# Editing a nanobody against an XRE family transcriptional regulator

Target, a bacterial XRE family transcriptional regulator: MTNERYTNVWDAIEGQPAEAGNMKLRSELMIALKQRIAQLELSQARAAQRLGVAQPRVSDLLRGKINLFGLDALANMAAAVGLRVDLSRCTHPHDA

Starting nanobody, numbered sequentially along the chain: EVQLVESGGGLVQAGGSLRLSCVASGITLEGHTLAWYRQPPGNERDWVATIGDYVSVYADSVKGRFTVSRDNAKNTLYLQMNSLEPEDTATYYCWDNDARIWGQGTLVTVSS

Predicted complex (target, then binder):
């Protein structure tokens, strides 16, 4: 049995109320993706092509439909548009 | 009233480093999703980095060279910029995504 403290995003999420921490993390990634897509001046069609998803998926992302996106999907999208997620910063709300 | 004030900009030679600060007054930054943007001369404002409670994310052009961080006790957002290049020349702005407010900007000029 490991007794390590949580040191990354996935481990931190397992140690907290799963839905609240998960939703905050997903919200942060969606905000970053919207910022990146806008920065790249991509149409929804071009963003879909870049992300490797159907265009309605991009529309849902840009409209903030958080319930339609899991963490793995958002992480893959971030990588596809060149976002580097810095997992070395493990800040938890309860560690204040 | 409510404002964000950037500082730390200036002239630096290529390869150098700068640390930008963004101090908030009238609001508390803790728990907010914050970002840095930059506007190169004659160009549109570009996203640079975002920091939340759980993650930091960076534009490709700055990854590995820039680090976003925050000090909630000082109500301050930071951007550490290393290995600066002439194309990093811009006015840098902080953005609070929760409060929907911009700072006034601080100019960074990187000479070759």
């Amino acid at each position: 049995m490991t007794n390590e403290r949580y040191t990354n995003v996935w481990d931190a999420i397992e140690g907290q109320p799963a839905e609240a921490g998960n939703m905050k993390l997903r919200s942060e990634l969606m905000i970053a993706l919207k910022q990146r897509i806008a920065q790249l001046e991509l149409s929804q069609a071009r963003a879909a092509q870049r992300l490797g998803v159907a265009q309605p998926r991009v529309s849902d992302l840009l409209r903030g439909k958080i319930n339609l996106f899991g963490l793995d999907a958002l992480a893959n999208m971030a990588a596809a548009v060149g976002l580097r997620v810095d997992l070395s910063r493990c800040t938890h709300p309860h560690d204040a | 009233e409510v404002q964000l004030v950037e500082s730390g900009g200036g002239l630096v030679q290529a390869g150098g480093s700068l640390r930008l600060s963004c101090v908030a007054s009238g609001i508390t930054l803790e728990g907010h999703t914050l970002a840095w943007y930059r506007q190169p001369p004659g160009n549109e404002r570009d996203w640079v980095a975002t920091i939340g409670d759980y993650v930091s994310v960076y534009a490709d052009s700055v990854k590995g060279r820039f680090t976003v961080s925050r000090d909630n006790a000082k109500n301050t957002l930071y951007l550490q910029m290393n290995s600066l290049e002439p194309e990093d020349t811009a006015t840098y702005y902080c953005w609070d995504n929760d409060a929907r407010i911009w700072g006034q900007g601080t100019l960074v000029t990187v000479s070759s």

Nothing was measured here, and all structures and outcomes were computed predictions.

## CDR1 and CDR2 along the target's helices and strand

The first design made the binder edit A35G in CDR1, where the alanine only grazed target Q35. It was predicted to come out level with the starting nanobody, which remained the baseline. G35 made no lasting contact, while binder T33 gained a hydrogen bond to target K24 and binder W47 lost contact with target L83. The alanine's methyl group apparently contributed little.

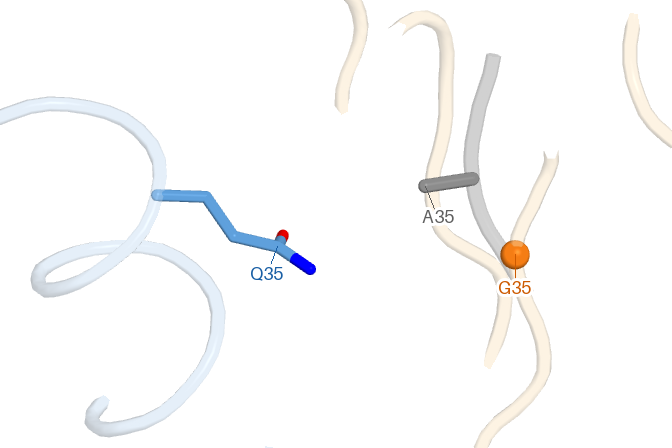
A35G beside target Q35, with the old side chain in gray, the new one in orange and the target in blue. The close-ups each come from a single predicted structure, whose polar contacts are dashed; the description keeps to bonds found in a majority of the models.

Y58P replaced a CDR2 tyrosine that brushed target G82, L83, R84 and D86. Predicted binding stayed flat. The proline found no steady partner, binder S56 lost its backbone hydrogen bond with target D86, and binder W47 and V57 came away from target L83 and A32, respectively. These losses did not explain the even result.

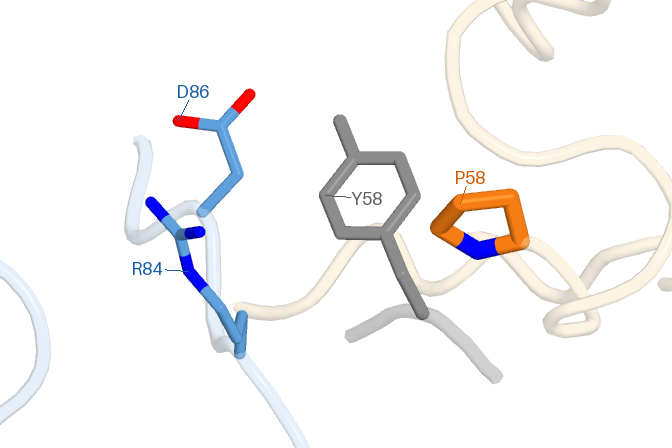
Y58P near target R84 and D86.

Y54R changed a CDR2 tyrosine that lay against target helix residues G21, K24, L25 and E28, with its backbone hydrogen-bonded to E28. The variant's modelled binding fell far short of the baseline. It could not be placed reliably on the target. A flexible, charged chain was probably a poor substitute for a flat ring, particularly beside the positive target K24.

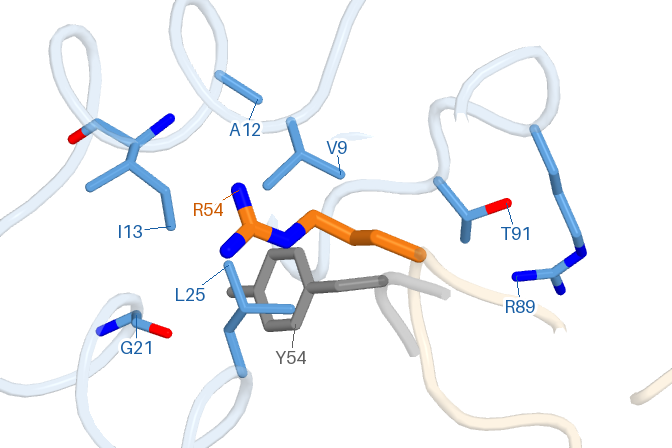
Y54R overlaid on the baseline pose, near target I13, G21, L25 and R89.

T33H replaced the CDR1 threonine resting on target I31. This design was expected to finish behind the baseline. Its binding position was uncertain, though the histidine ring may have been too bulky so near the helix.

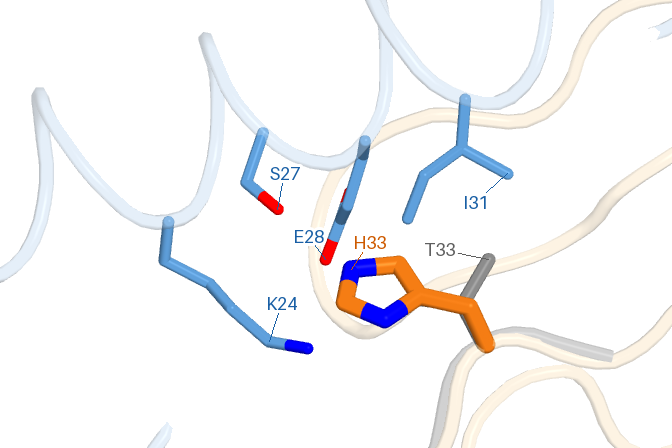
T33H overlaid on the baseline pose, with target K24, S27, E28 and I31.

Y58N returned to the binder tyrosine that skimmed the target strand around R84 and D86. Computed binding held steady. N58 had no persistent contact, the nanobody shifted, and its W47 and V57 again parted from target L83 and A32. Together with Y58P, this suggested that the ring was dispensable in this baseline.

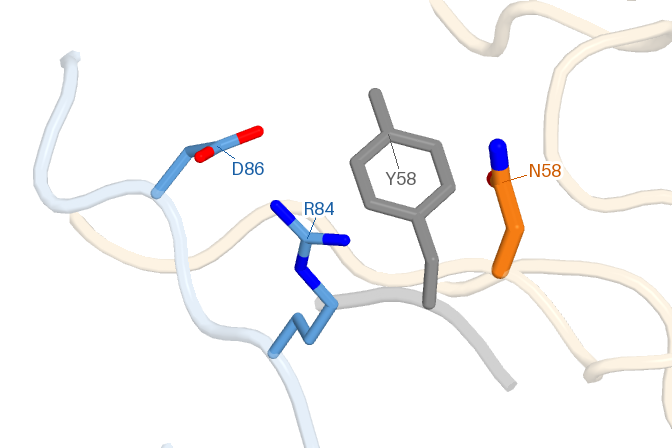
Y58N alongside target R84 and D86.

Y54F removed the hydroxyl from the binder ring covering target G21, K24, L25 and E28. Its predicted binding paralleled the baseline, and the edit was not kept. F54 preserved all those contacts, including the backbone bond to target E28, and added a backbone pairing with target S88. The ring seemed to matter more than its hydroxyl.

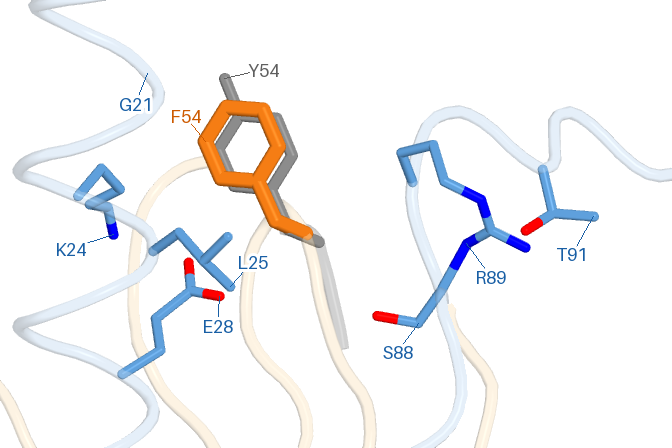
Y54F among target G21, K24, L25, E28 and S88.

Y54S put a small polar side chain in place of the same ring on the target helix. The design was predicted to land far behind the baseline. No dependable complex emerged. Serine offered a hydroxyl but presumably left the surface around target L25 uncovered.

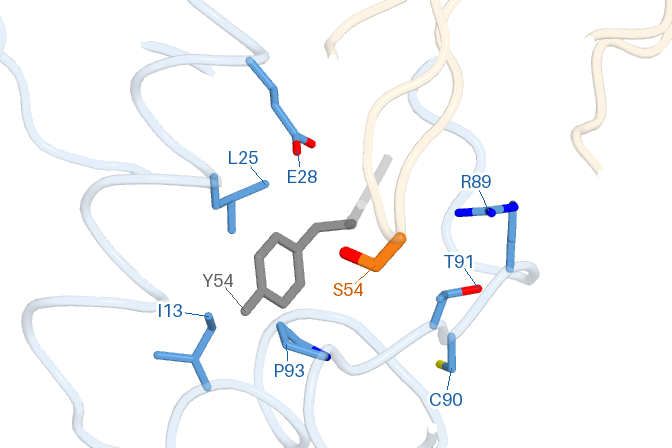
Y54S superimposed on the baseline pose, near target I13, L25, E28 and R89.

V55R altered the CDR2 valine nestled between target helix residues L25, E28 and L29 and strand residue V85, with its backbone bonded to E28. Predicted binding dropped sharply. The nanobody had no well-defined placement, likely because this largely nonpolar groove could not accommodate a long, charged side chain.

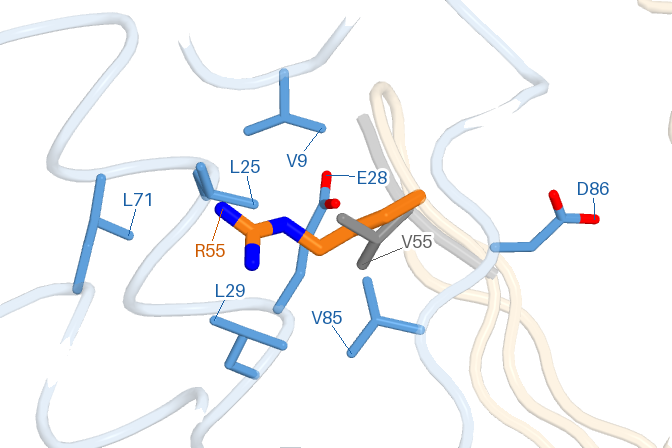
V55R superimposed on the baseline pose, among target L25, E28, L29 and V85.

V55I added one carbon to the valine in that groove. The variant's modelled binding outperformed the starting nanobody, and it became the baseline. I55 kept the backbone bond to target E28 and contact with E28, L29 and V85, while trading target L25 for L87. The longer nonpolar branch probably filled the space toward the strand better.

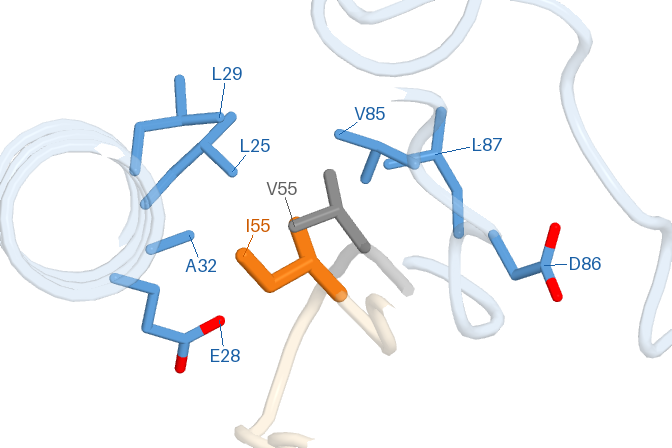
V55I among target L25, E28, L29, V85 and L87.

## The helical face from target G21 to Q35

T50I, made on the V55I baseline, replaced a CDR2 threonine that hydrogen-bonded to target Q35. It was expected to trail the baseline. I50 leaned on that glutamine without bonding to it. Binder W47 gained a hydrogen bond to the target Q35 backbone, and binder N97 lost touch with target I31. The glutamine's amide seemed better served by a polar partner.

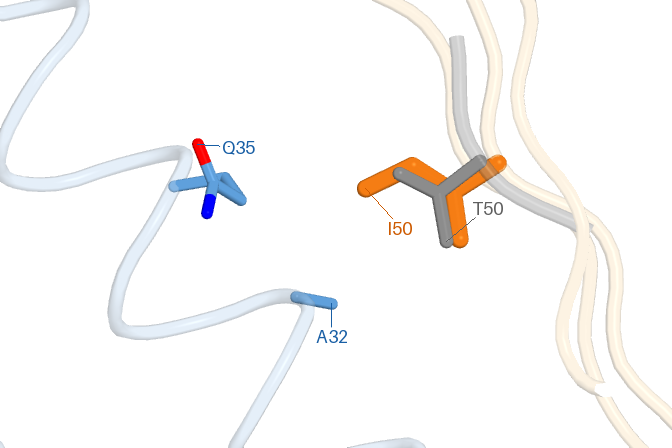
T50I beside target A32 and Q35.

T33P changed the CDR1 threonine that, in this baseline, both touched target I31 and hydrogen-bonded to target K24. Computed binding went down. P33 retained only the I31 contact. Binder G31 and Y37 lost their bonds to target K24 and Q35, respectively, and binder N97 left target I31, although binder I51, G52 and I55 picked up target S88. Proline lacks a hydroxyl and constrains the backbone, and either could have loosened the hold on the helix.

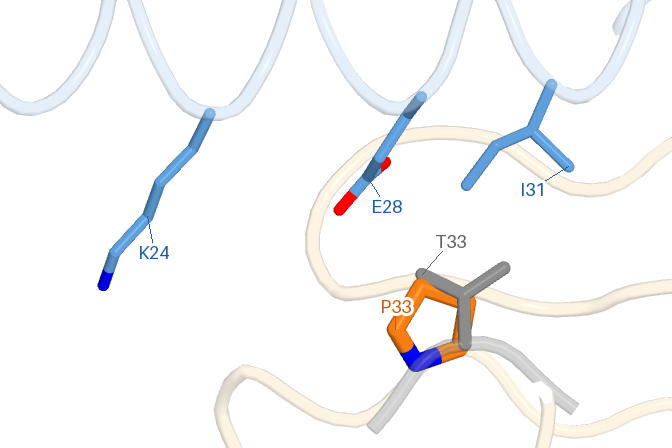
T33P with target K24, E28 and I31.

Y54Q exchanged the binder ring spanning target G21, K24, L25 and E28 for a flexible, neutral amide. The variant's predicted binding underperformed the baseline. Q54 kept the backbone bonds to target E28 and S88 but lay only against L25. Binder I51 and G52 gained contact with target S88, and binder I55 with target L25, apparently without making up for the ring's broad coverage.

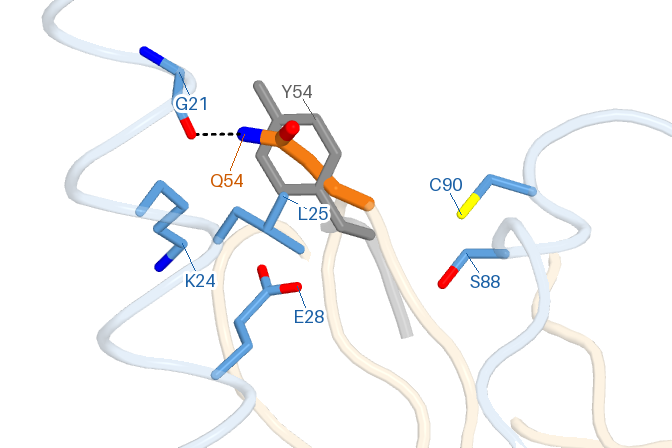
Y54Q among target G21, K24, L25, E28 and S88.

I55N placed an amide where the binder isoleucine met target E28, L29, V85 and L87. The design was predicted to come out far behind the baseline. Its arrangement on the target was unreliable. Asparagine is not far from valine in size, so burying a polar group was a likelier problem than crowding.

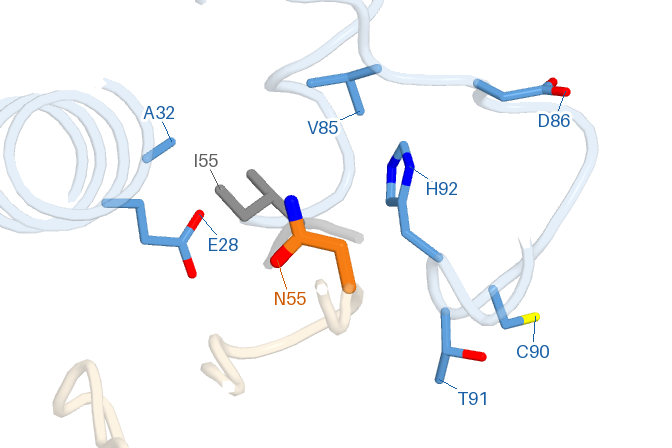
I55N with target E28, A32, V85 and D86.

I55D introduced a negative charge into the same groove between target helix and strand. Modelled binding fell steeply. There was no trustworthy structure to inspect, but a carboxylate would be costly to strip of water and might also repel target E28.

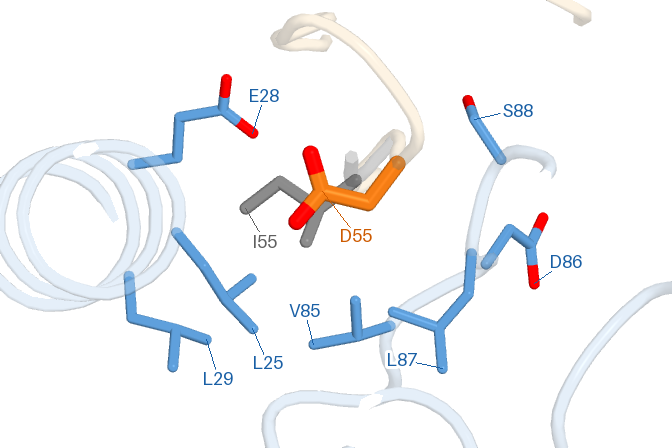
I55D laid onto the baseline pose, among target L25, E28, L29, V85 and L87.

G52K added a long, positive side chain to a CDR2 glycine in faint contact with target E28. The variant's expected binding was far below the baseline. No clear binding position was found, despite the opposite charge nearby. There may have been no room for lysine, or the loop may have needed glycine's backbone freedom.

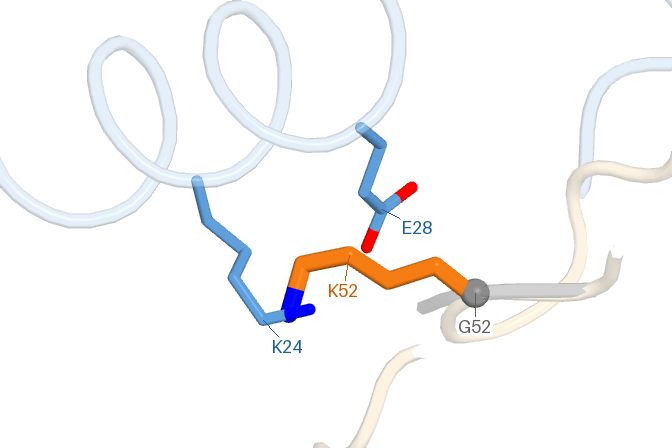
G52K laid onto the baseline pose, beside target K24 and E28.

## The strand pairing and the interface rim

S56T added a methyl group to the CDR2 serine whose backbone paired with that of target D86. The design was predicted to come out ahead of the baseline, and the edit was carried forward with V55I. T56 kept the pairing, while binder V57 lost contact with target A32, so the contacts did not explain the gain. Threonine's preference for extended strands may have steadied this segment.

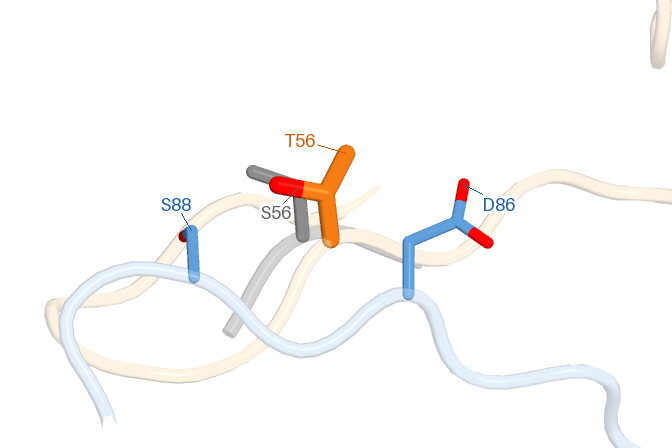
S56T next to target D86 and S88.

G31Q, made on V55I+S56T, changed a CDR1 glycine whose backbone hydrogen-bonded to target K24. Predicted binding stayed about the same, and the baseline stood. Q31 kept the bond, which required no side chain, while binder Y54 lost a contact with target C90.

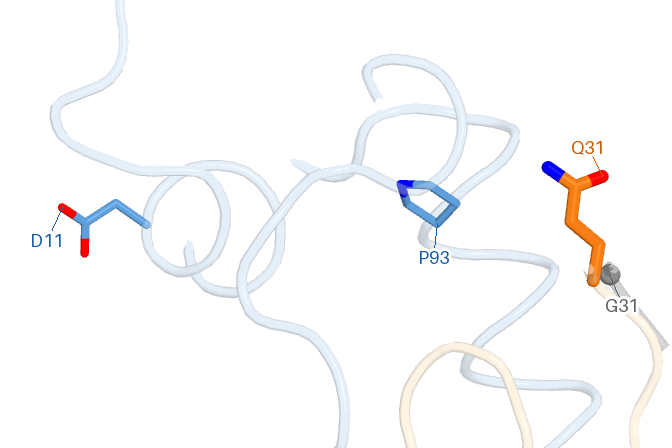
G31Q with target D11 and P93.

G31S gave that same glycine, bonded to target K24, a short polar side chain. Its computed binding matched the baseline, and the edit was not retained. The backbone bond survived again, and binder K63 moved off target R84. Binder position 31 appeared to act mainly through its backbone.

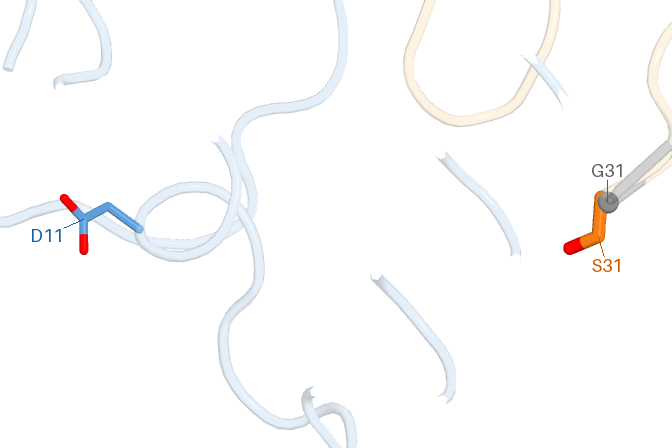
G31S with target D11.

A59P replaced a CDR2 alanine that only just reached target helix residue Q39. It was expected to finish ahead of the baseline and was adopted. P59 settled against target Q39, and binder framework residue D46 also gained contact and a hydrogen bond there. Binder W47 gained contact with target R36, while binder K63 left target R84. The proline ring probably added contact surface and stiffened this end of the loop.

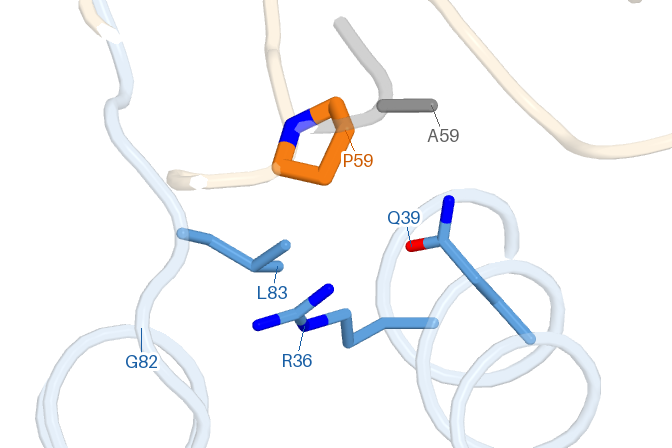
A59P among target R36, Q39, G82 and L83.

## The whole interface

The best design overall was V55I+S56T+A59P, with a confidently modelled interface and predicted binding far better than that of the starting nanobody.

Final sequence: EVQLVESGGGLVQAGGSLRLSCVASGITLEGHTLAWYRQPPGNERDWVATIGDYITVYPDSVKGRFTVSRDNAKNTLYLQMNSLEPEDTATYYCWDNDARIWGQGTLVTVSS

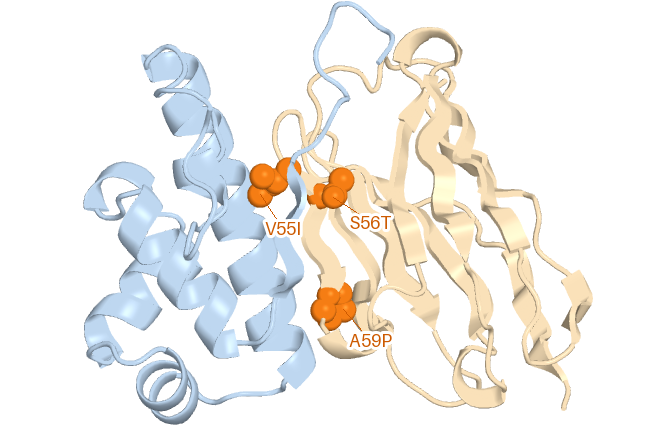
The final complex, with the target in pale blue, the binder in pale orange and the side chains of V55I+S56T+A59P as orange spheres.

The predictions favored a binder whose CDR2 bridged the target's helical face and strand. At its center they preferred an aromatic ring, tyrosine or phenylalanine, at binder position 54, and a branched nonpolar side chain at 55, with isoleucine ahead of valine. Backbone hydrogen bonds joined binder Y54, T56, Y58 and D60 to target S88, D86, R84 and G82, respectively. Along this binder segment, threonine was favored at 56 and proline at 59.

Around that core, the models supported keeping binder T33 against target I31, and binder T50 hydrogen-bonded to target Q35 alongside the unedited framework residues Y37 and W47. Binder positions 31, 35 and 58 tolerated the edits tried. The predictions disfavored polar or charged residues at 55, loss of the ring at 54, lysine in place of glycine at 52, isoleucine at 50, and histidine or proline at 33.